# Tuning a minibinder against RadB

We start with a 93-residue helical minibinder that lays its third and fourth helices across a mostly helical face of its target, the DNA repair and recombination protein RadB from the TACK group.

Target sequence: MVPTGCGSLDRLLEGGLPIDGVCLVYGEAETGKTSLAIQCAINSARMDYKVIFIDSDGTFSTRRLSQIAYHDFDKIAPLIILVRPINFQEQAMAIDDLGEYITKKVGLVIVDTITSLYRAELGGPKETFELNRELSRQVAYLAQAAKTHKVATLITSQVRSAFEEEHVSVEPVATRVLRFWSDVVINLRPTGQRRVMRALVEKHPKHKHLLSCYLTIERTGIHDHRR

Starting design: EDLEELAKKLAKEIIKLFKQFKNNKKDLKEALMEFLEENLGDDEEEAEDFVDLLMDFMDFGDDDDNEDDFLEFVFEMLLGFMERARRRRRRRR

The predicted pose of the binder on its target:
């Protein structure tokens, strides 16, 4: 298990991210998806594992990493292998190459986000079908690699807010693809309080009930929120 | 290998159901759920997620020009679903 470092969330996950499966974290912009991903990377590295971090958003920063890791940044940073694809094809190649880079010393694979470069490629209906099929292939590969190599895998996805929602959207299809291949699904939602998010565990291999907890996004990471 | 041939056969049956119930999404979903139960006997929640995914893709690949691509997609997804179902059955035992 790779703990998230939030006691309430880890309790809902029965310890943390599964070591042989895919966890999806999705939510609107600025709901803490990248901070949570970085925090999971730090926790895996603190257990002396390497982390492969595929930064498709281009938003990973060593500053944010140092804020969360703080005391042991010098130990943590070398264990994080950063890959920065700039288009959807490069993301596909990075994912396809994972079998060559995952050793017994790799404890976590992160794709943050798996959907931003996919969205940059969206076009007409035929292009949309082929893009959705390729997205599905990538997530299927991640799921198979997680099982084969016994490595935890975290993918993130941004969804549009209700204000930004369009009448007809491909986002439901992409979300269903991600949910289908994921063993754990976490939805991060704003609460109306600044820095306070609700984490809803919508899918888990050991229970079917929708469970939730509250998190606070701080400079030092994601923490349990007291009500 | 046997799983792959079964997946190809069942994918063709799924395409027939999409054609048969094209105008009634509720009946299509019920038919697909029944088909999966009869042929795979899998977890109802996992089957429903799979059926919902296939139905969402139908909106993008419903023309004759896209039928072969949709069939290949259905085959790929069905093979993945069946492999996951095999692992779940082993865990229940």
């Amino acid at each position: 298990m790779v703990p998230t470092g939030c006691g309430s969330l880890d309790r809902l996950l029965e310890g943390g991210l599964p070591i042989d499966g895919v966890c999806l974290v999705y939510g609107e912009a600025e709901t803490g998806k990248t901070s949570l991903a970085i925090q999971c990377a730090i926790n895996s590295a603190r257990m002396d594992y390497k982390v492969i971090f595929i930064d498709s958003d281009g938003t990973f920063s060593t500053r944010r990493l140092s804020q969360i890791a703080y005391h042991d940044f010098d130990k943590i940073a070398p264990l994080i292998i950063l890959v920065r694809p700039i288009n959807f094809q490069e993301q596909a190649m990075a994912i396809d190459d994972l079998g060559e880079y995952i050793t017994k010393k790799v404890g976590l694979v992160i794709v943050d986000t798996i959907t931003s470069l996919y969205r940059a490629e969206l076009g007409g209906p035929k292009e949309t079908f082929e893009l959705n099929r390729e997205l599905s292939r990538q997530v299927a590969y991640l799921a198979q690699a997680a099982k084969t190599h016994k490595v935890a895998t975290l993918i993130t996805s941004q969804v549009r807010s209700a204000f930004e929602e369009e009448h007809v959207s491909v986002e439901p299809v992409a979300t269903r693809v991600l949910r289908f291949w994921s063993d754990v699904v976490i939805n991060l939602r704003p609460t109306g309080q600044r820095r306070v998010m609700r984490a809803l565990v919508e899918k888990h291999p050991k229970h079917k009930h929708l469970l939730s907890c509250y998190l606070t996004i701080e400079r030092t990471g994601i923490h349990d929120h007291r009500r | 290998e046997d799983l792959e041939e079964l997946a190809k056969k069942l994918a063709k049956e799924i395409i027939k159901l999409f054609k048969q119930f094209k105008n009634n999404k509720k009946d299509l979903k019920e038919a697909l759920m029944e088909f999966l139960e009869e042929n795979l006997g899998d977890d109802e929640e996992e089957a429903e997620d799979f059926v919902d995914l296939l139905m969402d893709f139908m909106d993008f690949g419903d023309d004759d020009d896209n039928e072969d691509d949709f069939l290949e997609f259905v085959f790929e997804m069905l093979l993945g679903f069946m492999e996951r179902a095999r692992r779940r059955r082993r865990r229940r035992r």

All structures and binding outcomes here are computational estimates, and none has been measured.

On binder helix 3, F50, L53, F57 and F60 cover a hydrophobic stretch running from target F180 to F129, while D52 and D56 pair with target R176. Helix 4 runs alongside, from target F129 and R133 past W181 to K147. We build each mutant on the best design so far, the working design, and compare it with that design. Replacements are always in the binder.

## Helix 4 and the aromatic patch

Our first mutant combines G80A and E83W on helix 4. G80 only grazes target W181, and E83 has no stable partner. The pair is predicted to be beneficial and gives us a new working design. A80 rests on target W181, and W83 lies against target Q144 and K147. Both plausibly bury more surface, though we cannot divide the credit.

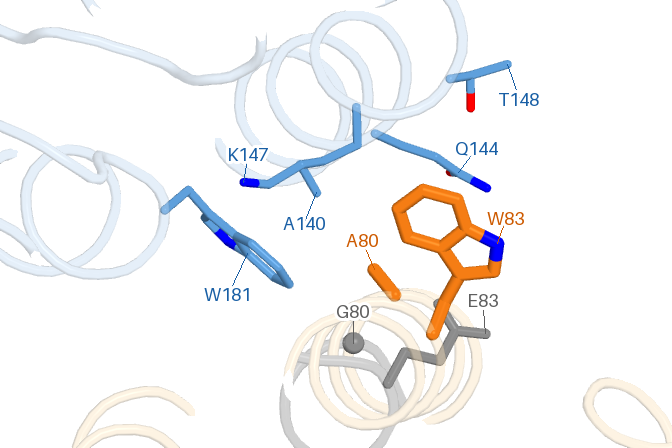
G80A and E83W near target Q144, K147 and W181, with old side chains gray, new ones orange and target residues blue. Dashes in these pictures mark polar contacts in a single prediction; the discussion ignores those that don't recur across predictions.

Now take F73S with E76D. Both original residues meet target R133, F73 through its ring and E76 through a salt bridge. Predicted binding is greatly reduced. S73 touches target R133 and R137, the shorter D76 pairs with R137 instead, and binder D52 loses target R176. Those rearranged charge pairs may be the cost.

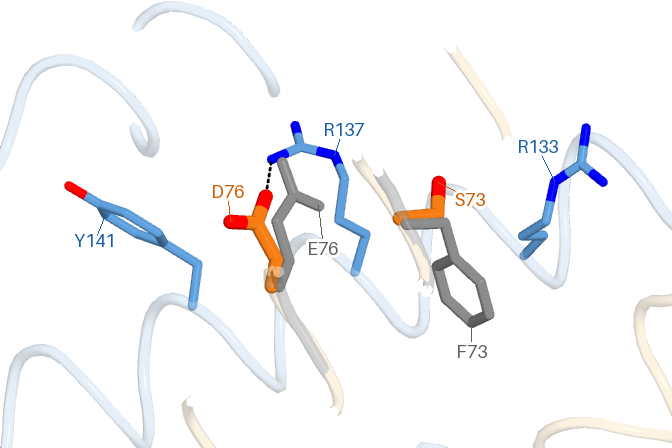
F73S and E76D near target R133, R137 and Y141, with the old binder laid onto the new pose.

Next come D49G and M77L. D49 on helix 3 leans on target F180, while M77 on helix 4 reaches target S136 and W181. This mutant is expected to hurt badly. G49 and L77 merely brush F180 and W181, respectively, so thinner coverage of the aromatic patch is a likely cause.

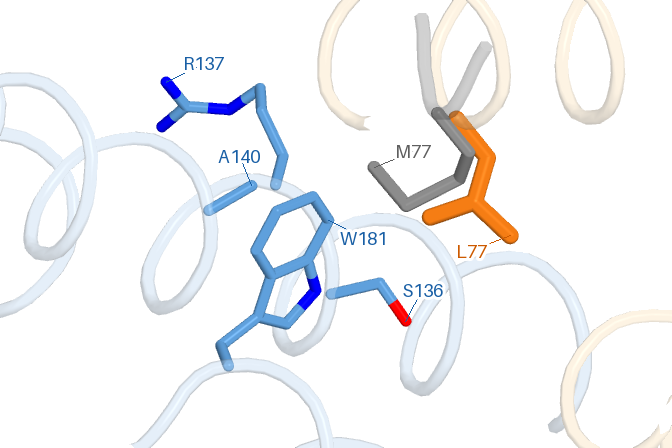
M77L beside target S136, R137, A140 and W181.

On helix 3, we try E46I and L53W. E46 skims target F180, and L53 sits against target V177 and F180. The combination is predicted to be strongly deleterious. No reliable bound arrangement emerges, so we have no new contacts to read. Tryptophan may be too bulky here, but that is a guess.

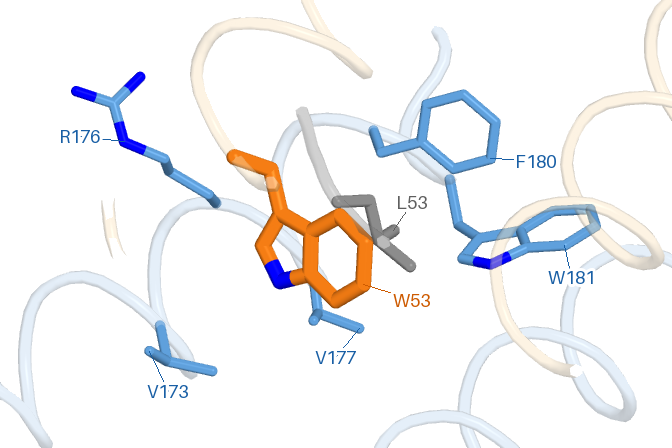
L53W with target R176, V177, F180 and W181.

What about M77E with W83T? M77 contacts target S136 and W181, and W83 covers target Q144 and K147. Predicted binding falls steeply. E77 hydrogen-bonds to S136 but leaves W181, while T83 finds no lasting partner. One polar bond probably cannot repay the lost packing.

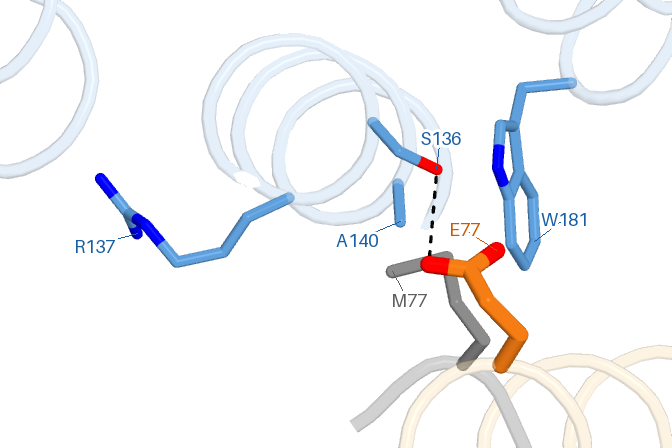
M77E near target S136, A140 and W181.

## Around R133 and along helix 4

Consider E45D and F73H. In the working design, E45 on helix 3 pairs with target K208, and F73 lies against target R133. The mutant is expected to reduce affinity sharply. H73 still touches R133, but the shorter D45 releases K208, and binder D52 parts from target R176. The broken salt bridges may matter as much as the altered ring.

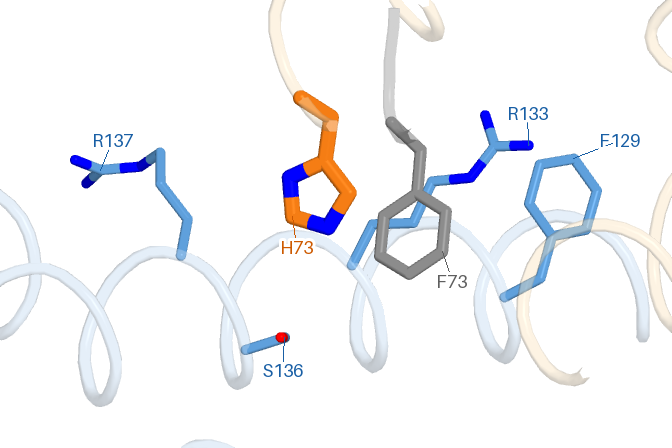
F73H among target F129, R133, S136 and R137.

We turn to two aromatic exchanges, F57W and W83Y. F57 on helix 3 nestles among target F129, N132, V173 and V177, while W83 meets target Q144 and K147. Together they are predicted to be highly deleterious. W57 trades V177 for target R133, Y83 trades K147 for target T148, and binder D52 again loses its partner. Ring size and shape seem to matter, beyond being aromatic.

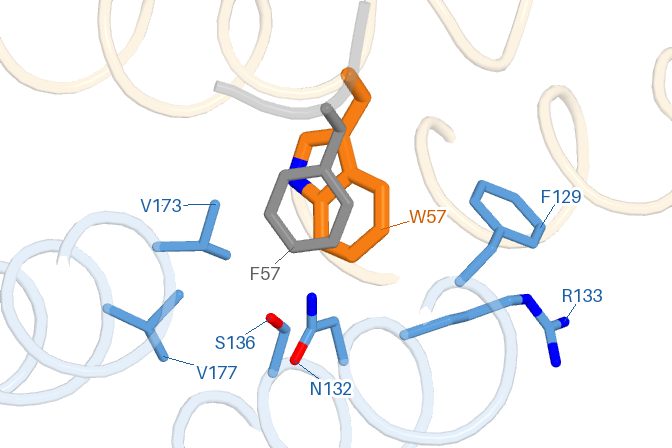
F57W surrounded by target F129, N132, R133, V173 and V177.

F81I and W83E both fall on helix 4, where F81 touches target F180 and W83 spans target Q144 and K147. Predicted binding is reduced. I81 keeps the F180 contact, but E83 makes no persistent contact despite the nearby lysine. That suggests this site favors a broad surface over an opposite charge.

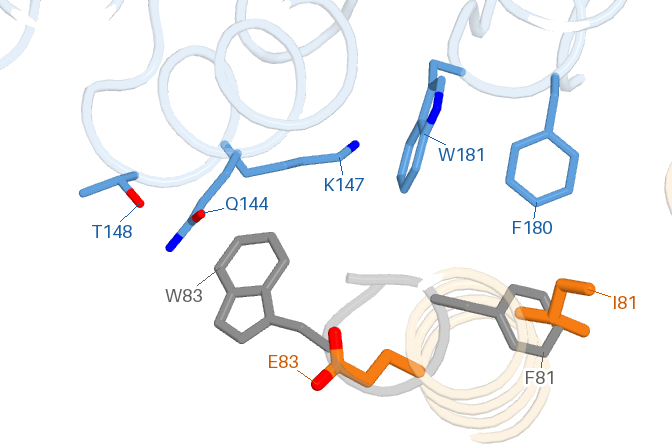
F81I and W83E near target Q144, K147 and F180.

Now we pair E72R with F81A. E72 on helix 4 forms a salt bridge with target R133, and F81 rests on target F180. We expect this to hurt considerably. R72 disengages, as one might anticipate beside another arginine, and A81 only grazes target W181. Either the charge reversal or the missing ring could be responsible.

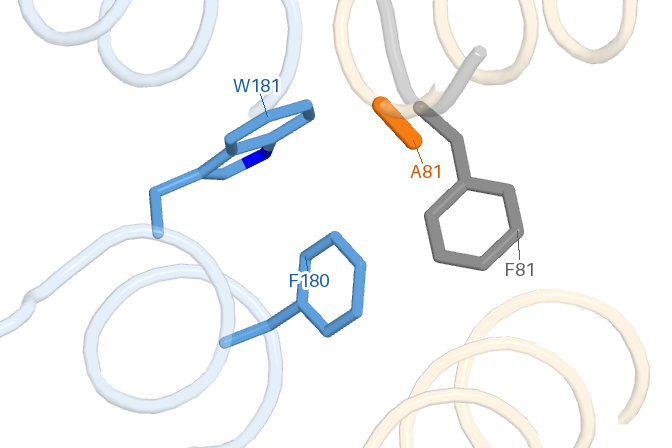
F81A beside target F180 and W181.

E72Q and F73L alter neighbors that both lie against target R133, with E72 also pairing with its charge. A large loss of affinity is predicted. The binder shifts, Q72 has no regular partner, and L73 just skims target S136. Salt bridges to target R176 and K208 vanish too, so releasing R133 may unsettle distant contacts.

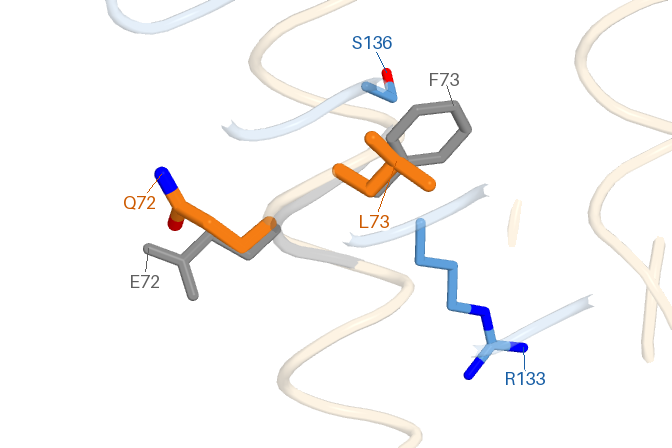
E72Q and F73L near target R133 and S136, with the old binder laid onto the new pose.

## From F129 to F180

Our next mutant carries F60L and F73A. F60 on helix 3 covers target T128 and F129, and F73 adjoins target R133. Predicted binding is improved, and this becomes the working design. L60 fits among target F129, N132 and V173, while A73 meets F129 and R133, although binder M77 loses target S136 and W181. The smaller side chains may let the helices settle more snugly. We also learn that position 73 needs no ring, at least alongside L60.

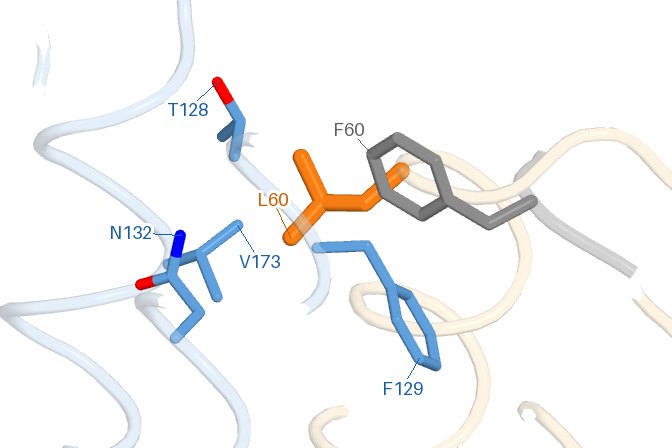
F60L near target T128, F129, N132 and V173, with the old binder laid onto the new pose.

D69E and R91K preserve charge at opposite ends of helix 4. Each original sits near a like charge, D69 by target E130 and R91 by target K150. The pair is predicted to be neutral, so we leave it behind. E69 reaches target F129 and R133, and K91 pairs with target D20. Repulsion may cancel those gains, since E69 lies near target E127 and E130, and K91 near target K147.

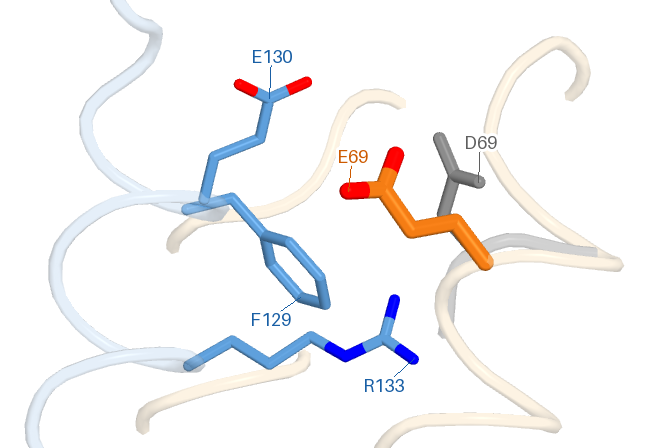
D69E beside target F129, E130 and R133.

Next we introduce D52W and R84W. D52 pairs with target R176, while R84 on helix 4 lies across target F180 and W181 and hydrogen-bonds to the F180 backbone. This is expected to reduce affinity greatly. W52 still touches R176, and W84 meets target K147 and W181, but the salt bridge and hydrogen bond are gone. Bulk apparently cannot substitute for them.

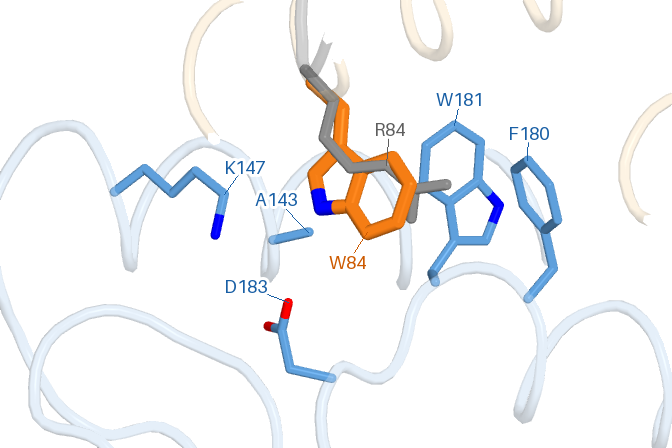
R84W near target K147, F180, W181 and D183.

Back on helix 3, we try F50W and F57Q. F50 contacts target F180, and F57 fills the site between target F129 and V177. The prediction is strongly deleterious. The binder moves, with W50 touching target F180 and W181 and Q57 hydrogen-bonding to target S136, while binder D52 loses target R176. Glutamine probably anchors this largely hydrophobic site poorly, though W50 may contribute.

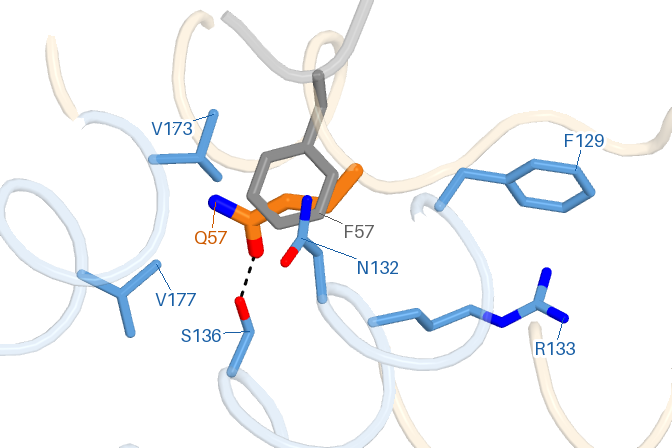
F57Q among target F129, N132, S136, V173 and V177.

## The rim of the interface

Now consider D65V and R87Y. D65, in the loop between helices 3 and 4, has no settled contact, and R87 on helix 4 only brushes target K147 and T148. The pair is expected to enhance affinity, and both join the working design. V65 reaches target F129, while Y87 lies along K147 and hydrogen-bonds to target D20. The likely benefit is wider coverage, with one less positive charge near K147.

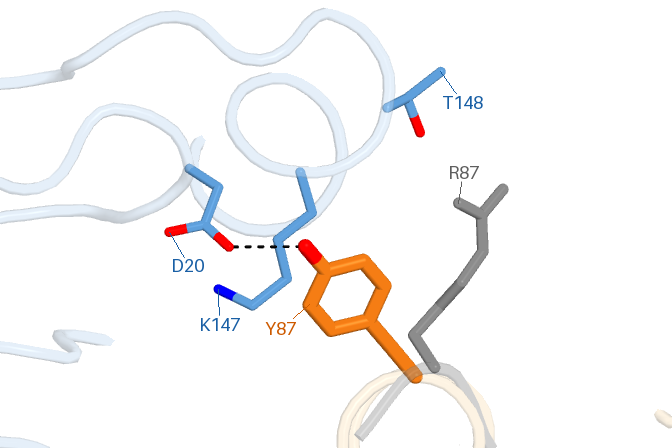
R87Y beside target D20, K147 and T148.

We then combine I14T and G61A. I14 on helix 1 has no consistent target contact, and G61 on helix 3 lightly touches target F129. Predicted binding is essentially unchanged, and neither is kept. T14 stays unengaged, while A61 settles against F129, perhaps adding little to a ring already well covered.

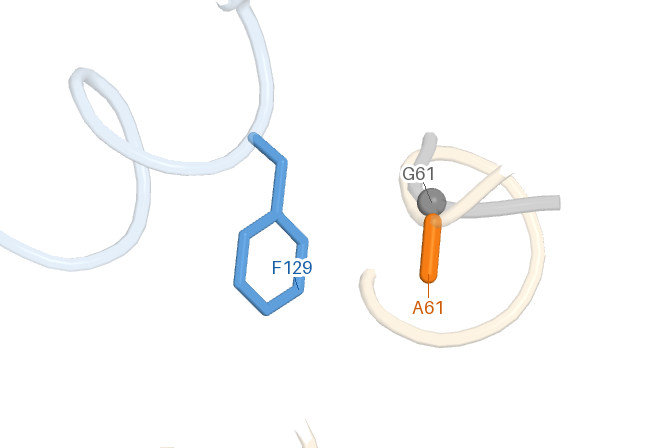
G61A next to target F129.

Take D42T with R91K. D42 sits in a loop without a stable target partner, and R91 now pairs with target D20. The mutant is predicted to be neutral, so the working design stands. T42 remains out of contact and K91 preserves the salt bridge, suggesting that either positive side chain serves.

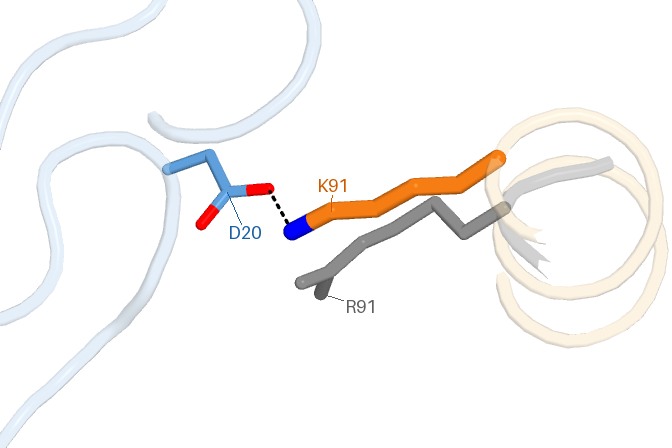
R91K next to target D20.

## What this face of RadB favors

The best design overall carries F60L, D65V, F73A, G80A, E83W and R87Y. Its predicted binding is greatly improved over the start, and its interface is modelled with confidence.

Final design: EDLEELAKKLAKEIIKLFKQFKNNKKDLKEALMEFLEENLGDDEEEAEDFVDLLMDFMDLGDDDVNEDDFLEAVFEMLLAFMWRARYRRRRRR

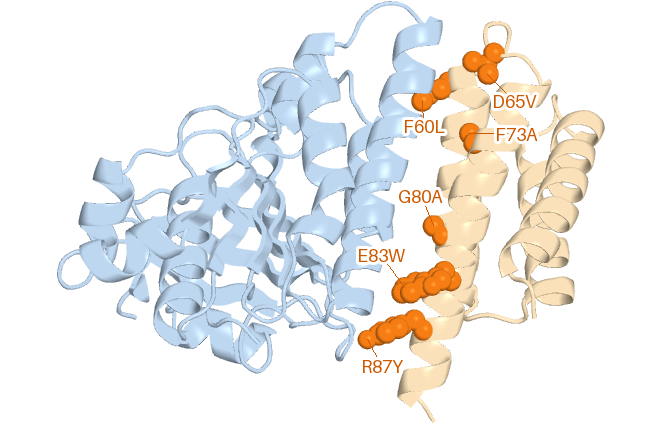
The whole final complex, with the target pale blue, the binder pale orange and side chains that differ from the start as orange spheres.

Because replacements come in pairs, our lessons about single positions are inferences. The predictions favor a hydrophobic center, with binder F50, L53 and F81 on target F180, A80 on target W181, and F57 and L60 around target F129 and V173. Alanine suffices at 73 alongside L60. At the rim, they favor nonpolar V65 against target F129 and broad aromatics, W83 and Y87, along target K147.

Around that center, they favor complementary polar groups. Binder D52 and D56 face target R176, E72 and E76 face target R133, R84 bonds to the target F180 backbone, and basic residues at 88 and 91 meet target D183 and D20. Loss of the D52 salt bridge recurs in many of the poorest mutants.

The predictions argue against mutants that put tryptophan at 53 or 57, glutamine at 57, or leucine or glutamate in place of M77, and against those that give up W83 or the charges at 52, 72 and 84. They favor keeping the center closely fitted and its charges paired while extending contact at the edges.